# A Designed Helical Minibinder on a Stress-Induced Protein from Jannaschia rubra

The target is the various environmental stresses-induced protein of the bacterium Jannaschia rubra; the sequence shown may be one domain of it. The binder is a minibinder of 92 residues, built mainly of helices.

Target sequence: MIRMIRYGDLVETPWKNGGGLTREIARGGPGEPAPWRLSRASILRDGPFSRFDGMIRILTIVEGRALTLRVGSSRLMVEPLCPVRFDGGAAAEAQLPAGPVSPLNLMFDPRLHEGRVEVLRGPLERGLPAFPAGNRAVHCVDGDLRVGRQSLHPGDTALSGPSPVRVHLAEGATALLVTLDRRA

Starting binder, the first reference: KKNMNITFEEVEKLYDEFIKENYEEYKEELAAVTKIADLPYLVAFYFGVDDEEADKEAEKAVKRLENATEEEKKIYQKIFDKFVAFVEEKLQ

Computed backbone of the complex, before any changes:
């Protein structure tokens, strides 16, 4: 079964520092607190990210231009649609040289999961294999796409079940394929 | 074609269960089937599910299966038969 999560139904949560907003898409995995989370954020001003001790974070810009990410003493330019992986417990800061951005954030406990984010660009028809031991999501960035029988618009997410599913991206469409393998 | 009173959504749910129960034993066959054609649509058609969109997808799946090699068709038939039996068991 595919669980559809529509962008318009997501609850906006302002950050404590006022520098952005978060929309949680989904969370899951064994135990409490949930060992993985998927969210869409809006980063409105330069500033620090919240820390998530014990978690790995994969950040992918889906709206806006580049940001500069500082994690500890390292700095790098993060380009749109280029996933960046870093320690969620580290002190991390964003600078916005080209204005506000909206990333997709995957956070996961690396003791329980191995998370990945892949960019899909249309035109594309792709059969995703069975995935019984983990979790998988398709997030629509832009353009027309389908997951199974479900149509996705920009910001929508399909959570797939364990069964194989076919993904169709039209020319010009962009999506993020999120996978969370379960560690044995 | 069989006359069972089930929906396509019920076939999809049963396929999720079938995968969970059979993945370790039939991993390679299930991967091959996925590459060839969408099994749930063919099984839904077999059970006479009344769903116009599923019928259209079943037609596409038939065309893909017709273009498969004889070895691929044998693998497909094996898994098709196992899933049909699984559905029948669950509905009794």
């Amino acid at each position: 079964m595919i669980r559809m999560i529509r962008y318009g139904d997501l609850v906006e949560t302002p950050w404590k520092n006022g520098g952005g907003l978060t929309r949680e898409i989904a969370r899951g995995g064994p135990g409490e607190p949930a060992p993985w989370r998927l969210s869409r954020a809006s980063i409105l001003r330069d500033g620090p990210f919240s820390r998530f001790d014990g978690m790995i974070r994969i950040l992918t810009i889906v709206e806006g231009r580049a940001l500069t990410l500082r994690v500890g003493s390292s700095r790098l330019m993060v380009e749109p649609l280029c996933p960046v992986r870093f320690d969620g417990g580290a002190a991390a800061e964003a600078q916005l040289p080209a204005g506000p951005v909206s990333p997709l954030n995957l956070m996961f406990d690396p003791r329980l999961h191995e998370g990945r984010v892949e960019v899909l660009r249309g035109p594309l028809e792709r059969g995703l294999p069975a995935f019984p031991a983990g979790n998988r999501a398709v997030h629509c960035v832009d353009g027309d796409l389908r997951v199974g029988r479900q149509s996705l618009h920009p910001g929508d997410t399909a959570l797939s079940g364990p069964s194989p599913v076919r993904v169709h991206l039209a020319e010009g469409a962009t999506a993020l394929l999120v996978t969370l393998d379960r560690r044995a | 074609k069989k006359n069972m009173n089930i929906t396509f959504e019920e076939v999809e749910k049963l396929y999720d269960e079938f995968i969970k129960e059979n993945y370790e034993e039939y991993k390679e066959e299930l991967a091959a089937v996925t590459k060839i054609a969408d099994l749930p649509y063919l099984v839904a058609f077999y059970f006479g599910v009344d769903d116009e969109e599923a019928d259209k997808e079943a037609e596409k799946a038939v065309k893909r299966l017709e273009n498969a090699t004889e070895e691929e068709k044998k693998i497909y038939q094996k898994i098709f038969d196992k899933f049909v039996a699984f559905v029948e068991e669950k509905l009794q």

The site on the target combines strands and loops. Its strands present E125, R126, G127, R146, V165, R166 and H168; its loops add M1, A130, P132, G148, R149 and the stretch G161 to P164. It is therefore rich in positive charge, with one acidic residue, E125, and several prolines that offer greasy surface. All structures and effects described here come from computation, not measurement, and real binding may differ.

Each candidate below alters the current reference, and replaces it only where the text says so.

1. The first candidate joins D16→N + R64→H, and its predicted binding is weaker than the reference's. In the reference, D16 on binder helix 1 lies against target P162, and its side chain hydrogen-bonds to S163 and to the backbone of M1. R64 on helix 3 forms a salt bridge with target E125. The model settles on no reliable placement for the candidate, so its new contacts cannot be read. Asparagine stays polar but gives up the negative charge, which may matter here; the two changes cannot be separated. The reference stands.

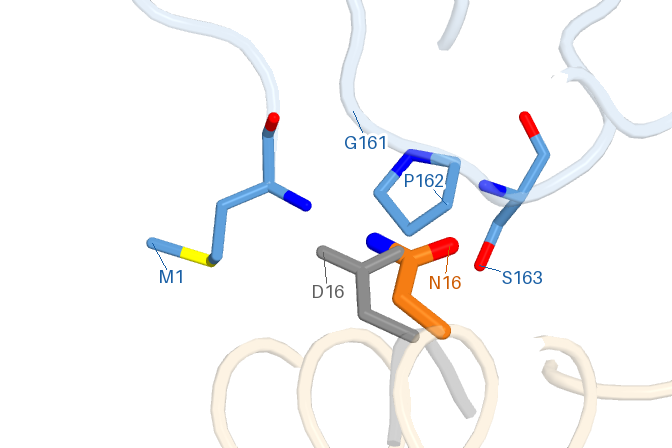
Close-up of D16→N laid onto the earlier pose, with the old side chain gray, the new one orange and target residues M1, G161, P162 and S163 blue. Dashes in these pictures mark polar contacts in a single prediction; some don't hold up in repeat predictions, and the text doesn't count them.

2. The next candidate carries D16→Y + D51→L + E57→M, and a predicted loss follows. D16 holds the M1 and S163 contacts just described, while D51, in a binder loop, pairs with the positive charge of target R149. E57 on helix 3 has no lasting partner on the target. Both aspartates give way to uncharged side chains, a plausible reason for the loss, though no trustworthy placement is available to confirm it. The reference is kept.

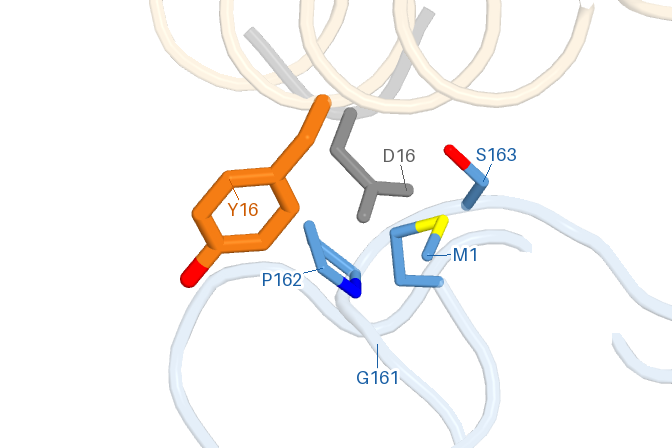
Close-up of D16→Y laid onto the earlier pose, near target residues M1, G161, P162 and S163.

3. With D38→K + D51→E, computed binding goes down. D38 sits on binder helix 2 and forms a salt bridge with target R166; D51 does the same with R149. Lysine would set a positive charge toward R166, where repulsion is likely. Glutamate keeps the charge at position 51 but is longer, and its share in the result is unknown. The candidate's own interface is too uncertain to describe, and the reference does not change.

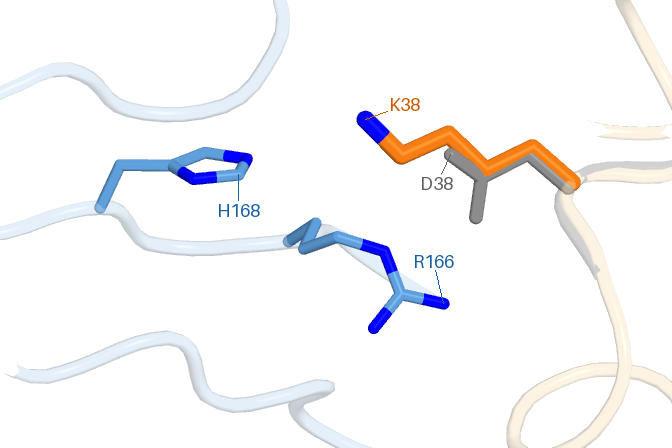
Close-up of D38→K laid onto the earlier pose, near target residues R166 and H168.

4. E12→N + R64→E makes the modelled interface deteriorate. E12, on binder helix 1, only grazes target M1 in the reference. R64 pairs with E125 and also lies along R166, despite their like charges. Glutamate at 64 would face E125 with the same negative charge, a likely penalty, even if nearby R166 could offset part of it. The model commits to no arrangement that would test this. The earlier design remains the reference.

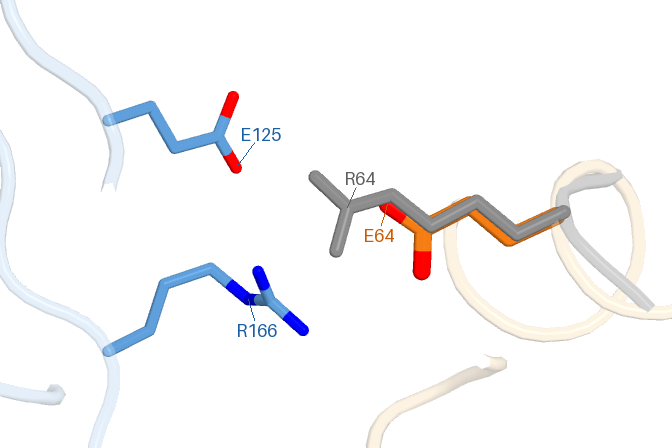
Close-up of R64→E laid onto the earlier pose, near target residues E125 and R166.

5. D16→V + E53→D is predicted to bind more weakly. Valine cannot reproduce the side-chain hydrogen bonds that D16 makes to S163 and the M1 backbone. E53, on binder helix 3, both lies against target R149 and forms a salt bridge with it; aspartate retains that charge on a shorter side chain. The loss of polarity at 16 is the simpler explanation, but the changes arrive together and the predicted placement is unreliable. The reference is unchanged.

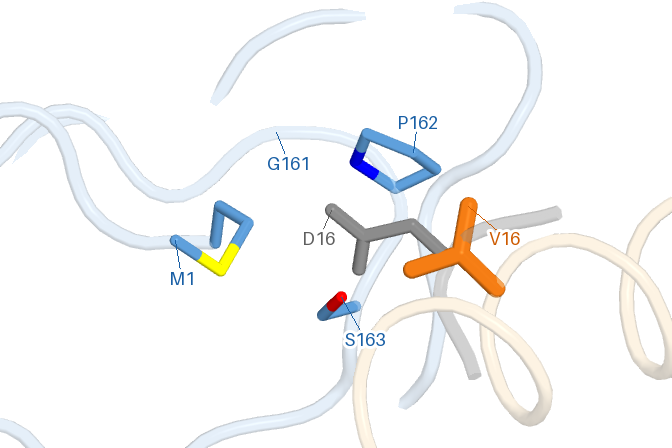
Close-up of D16→V, near target residues M1, G161, P162 and S163.

6. For E53→W + E57→K, the prediction is again weaker binding. Tryptophan removes the negative charge that E53 offers target R149. At 57, where the reference has no stable target contact, lysine brings a positive charge to a binder face opposite several arginines. Both moves run against the charge of the site, which may explain the loss, although the contacts of the candidate itself remain unresolved. The reference carries on.

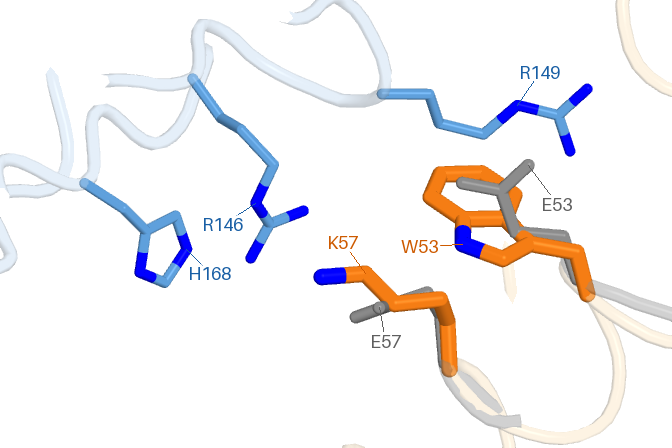
Close-up of E53→W and E57→K laid onto the earlier pose, near target residues R146, R149 and H168.

7. I19→H + K20→D lowers the computed binding. On binder helix 1, I19 fills a greasy patch made by target A130, P162, S163 and P164, and K20 lies along P162. Histidine is more polar than isoleucine and probably suits that patch less well. Aspartate reverses the charge at 20 and is shorter than lysine, but its separate effect is unknown. No dependable pose emerges, and the reference is retained.

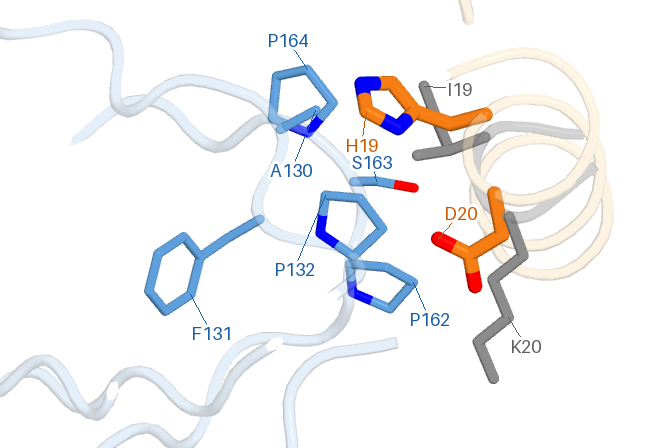
Close-up of I19→H and K20→D laid onto the earlier pose, near target residues A130, F131, P132, P162, S163 and P164.

8. The candidate F8→M + K13→F + K20→V also shows a predicted loss. All three positions are on binder helix 1: F8 rests on target R149, K13 comes only marginally near M1, and K20 covers P162. The changes take away two positive charges and an aromatic ring while adding another ring. The contacts do not show which of these matters, since the model is unsure where the candidate sits. The reference holds its place.

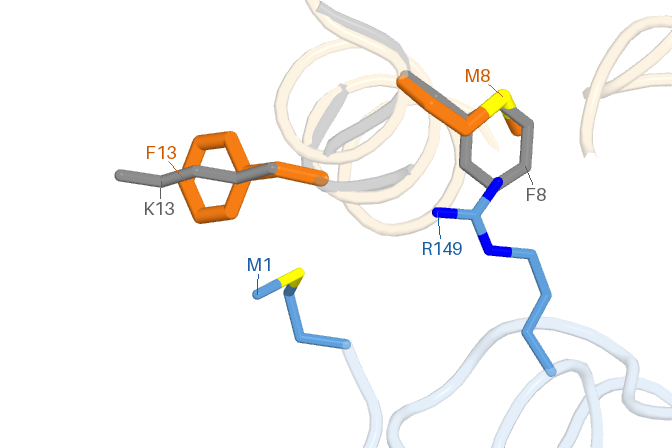
Close-up of F8→M and K13→F laid onto the earlier pose, near target residues M1 and R149.

9. Combining D16→W + I19→V + D38→N weakens predicted binding. Tryptophan replaces the small acid that bonds to S163 and M1, and asparagine removes the charge that D38 sets against target R166. Valine stays greasy at 19 but is smaller than isoleucine. Losing two negative charges beside a basic site is a reasonable suspect, but the three effects cannot be told apart and the interface is not resolved with confidence. The reference stays put.

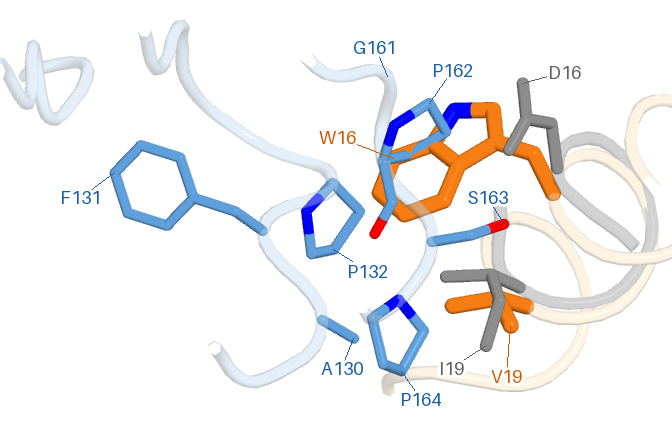
Close-up of D16→W and I19→V laid onto the earlier pose, near target residues A130, F131, P132, G161, P162, S163 and P164.

10. D38→A + A54→D gives a poorer modelled interface. Alanine is too small and too plain to replace the salt bridge between D38 and target R166. A54, on binder helix 3, makes only fleeting contact with R149; aspartate there would add a charge of the favorable sign. If that helps at all, it does not rescue the candidate, whose placement is left in doubt. The reference is not replaced.

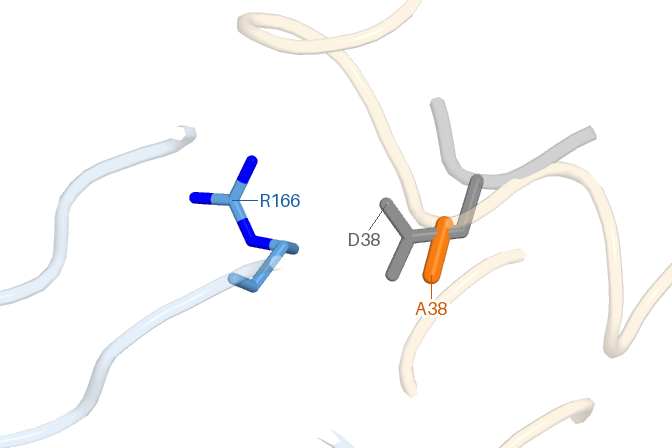
Close-up of D38→A, near target residue R166.

11. With F8→I + T34→D, predicted binding is much stronger, and this candidate becomes the reference. I8 still rests on target R149, now without an aromatic ring. On helix 2, D34 keeps T34's contact with P164 but not its backbone hydrogen bond to R166. Elsewhere, binder E9 and E12 move against M1, and E12 also against R149, while E53 loses its salt bridge with R149. A better fit of helix 1 may contribute; the contacts do not say which change brings it about.

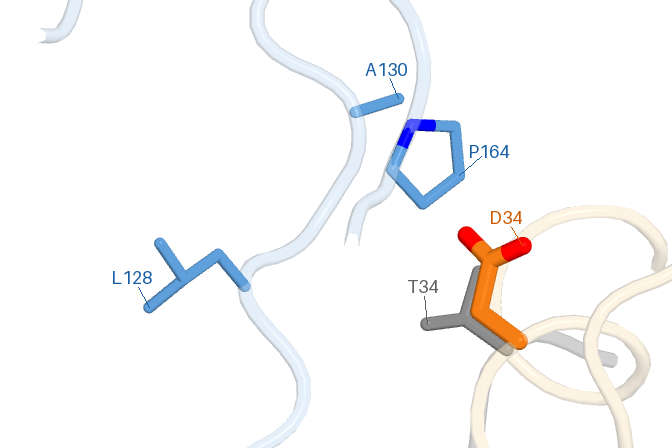
Close-up of T34→D, near target residues L128, A130 and P164.

12. E9→D + I36→M brings another large predicted gain, and the reference moves on to this candidate. On helix 1, D9 preserves what E9 did, touching target M1 and forming a salt bridge with R149. On helix 2, I36 has no settled contact, whereas M36 reaches P164, perhaps because its side chain is longer and flexible. Binder K13 now meets M1, and A37 meets P164 and V165. In exchange, D34 leaves P164 and D38 no longer lies along R166, though the net computed effect is clearly favorable.

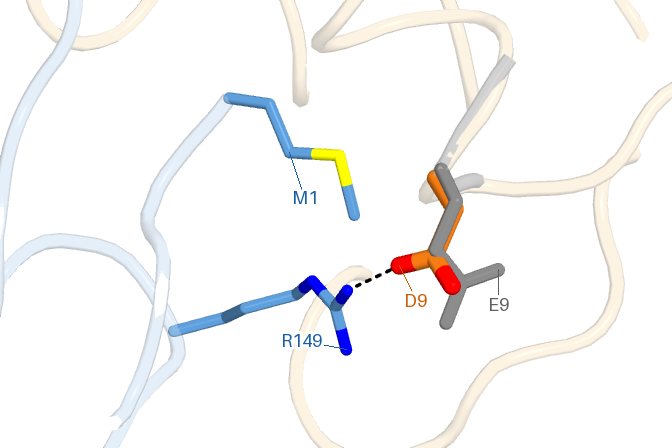
Close-up of E9→D, near target residues M1 and R149.

13. For K35→L + K60→E + L91→K, computed binding goes up, by less than in the previous step, and the candidate is adopted as the reference. K60, on binder helix 3, sits near target R146 with the same charge; E60 forms a salt bridge with it instead, at the cost of lying near acidic E125. That swap of repulsion for attraction is a likely contributor. L35 merely skims R166, as K35 did, and position 91 has no stable contact either way. D34 gains a salt bridge and a backbone hydrogen bond with R166, and its side chain bonds to the backbone of G127. E53 loses a salt bridge with R146.

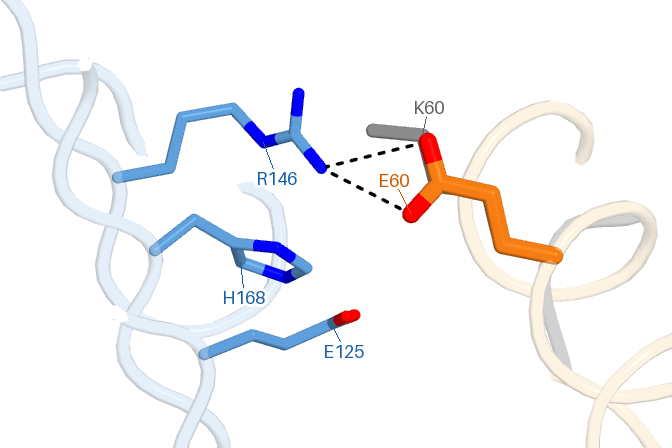
Close-up of K60→E, near target residues E125, R146 and H168.

14. Y23→D + A37→T causes a large drop in predicted binding. Y23, on binder helix 1, covers target A130 and P132; D23 reaches only P132, and a charged side chain is a poor match for that greasy surface. A37 touches P164, V165 and R166, while T37 has no lasting contact. The whole binder shifts, and with it go E12's contact with R149, Y15's backbone hydrogen bond to S163 and D34's bond to the G127 backbone. Which change starts the shift is unclear. The reference is kept.

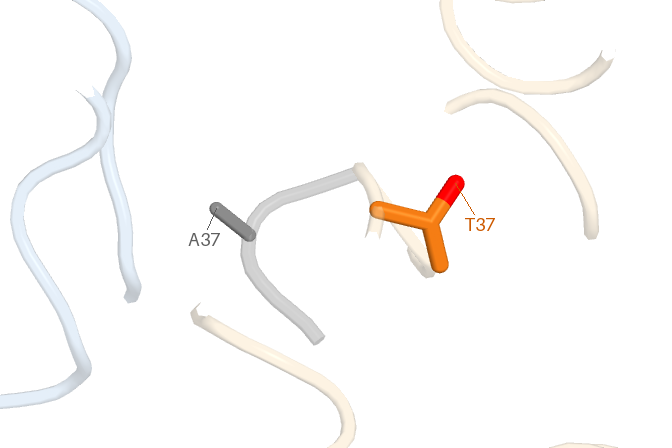
Close-up of A37→T with the old binder laid onto the new pose; no target residue is close enough to be drawn.

15. Y15→F + M36→L + R64→I is much worse in the prediction, so the reference again stands. F15 still covers target S163 and P164, but the backbone hydrogen bond to S163 is gone. L36 only brushes P164, and I64, being uncharged, cannot keep the salt bridge with E125. Farther off, Y41 loses G148 and its side-chain bond to the R149 backbone, and D51 loses its salt bridge with R149; D38 merely gains contact with R166. Losing the charge at 64 is one probable cause among several.

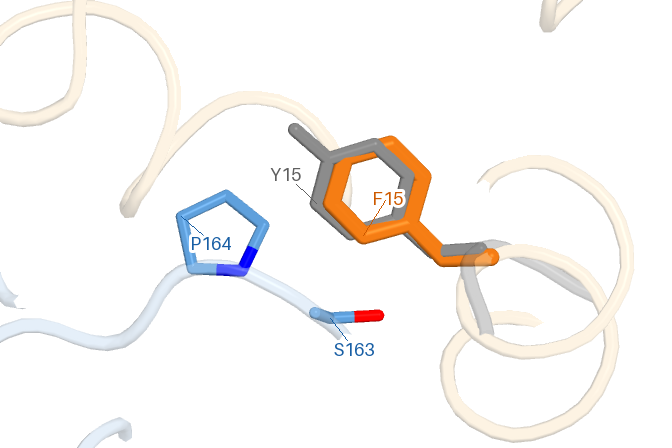
Close-up of Y15→F, near target residues S163 and P164.

The overall best is thus the candidate of paragraph 13, with a large predicted gain over the starting binder and a confidently modelled interface.

Final binder: KKNMNITIDEVEKLYDEFIKENYEEYKEELAAVDLMADLPYLVAFYFGVDDEEADKEAEEAVKRLENATEEEKKIYQKIFDKFVAFVEEKKQ

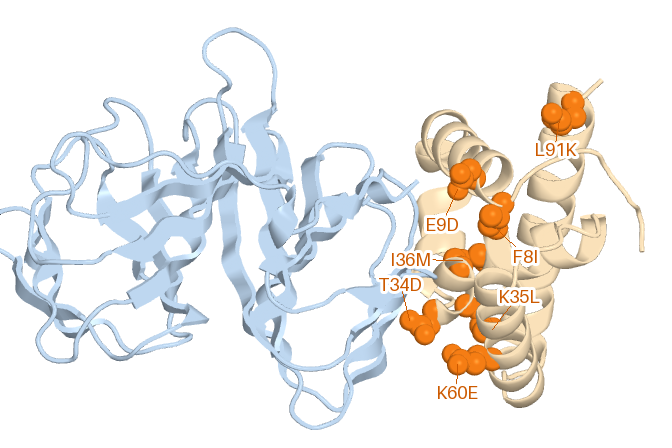
The whole final complex, with the target pale blue, the binder pale orange and the side chains that differ from the start shown as orange spheres.

What the predictions favor for this target is, above all, negative charge on the binder facing its arginines. D9, E12 and D51 pair with R149, D34 and D38 with R166, and E57 and E60 with R146. Every replacement tried at D38 and D51 scores worse, always in company with other changes. D16 needs to be a small acid that can bond to S163 and the M1 backbone: asparagine, valine, tyrosine and tryptophan all coincide with losses. The exception to the rule is R64, where a positive charge answers target E125, and histidine, glutamate and isoleucine all fare worse.

Around the prolines, the predictions favor greasy or aromatic side chains: I19 and Y15 near P164, Y23 over A130 and P132, and a flexible methionine at 36. A small alanine at 37 fits beside P164 and V165. What to avoid is positive charge facing the arginines, negative charge facing E125, and polar or charged replacements in the proline patch. Since the changes were always made in groups, these remain predicted tendencies, not proven rules for single residues.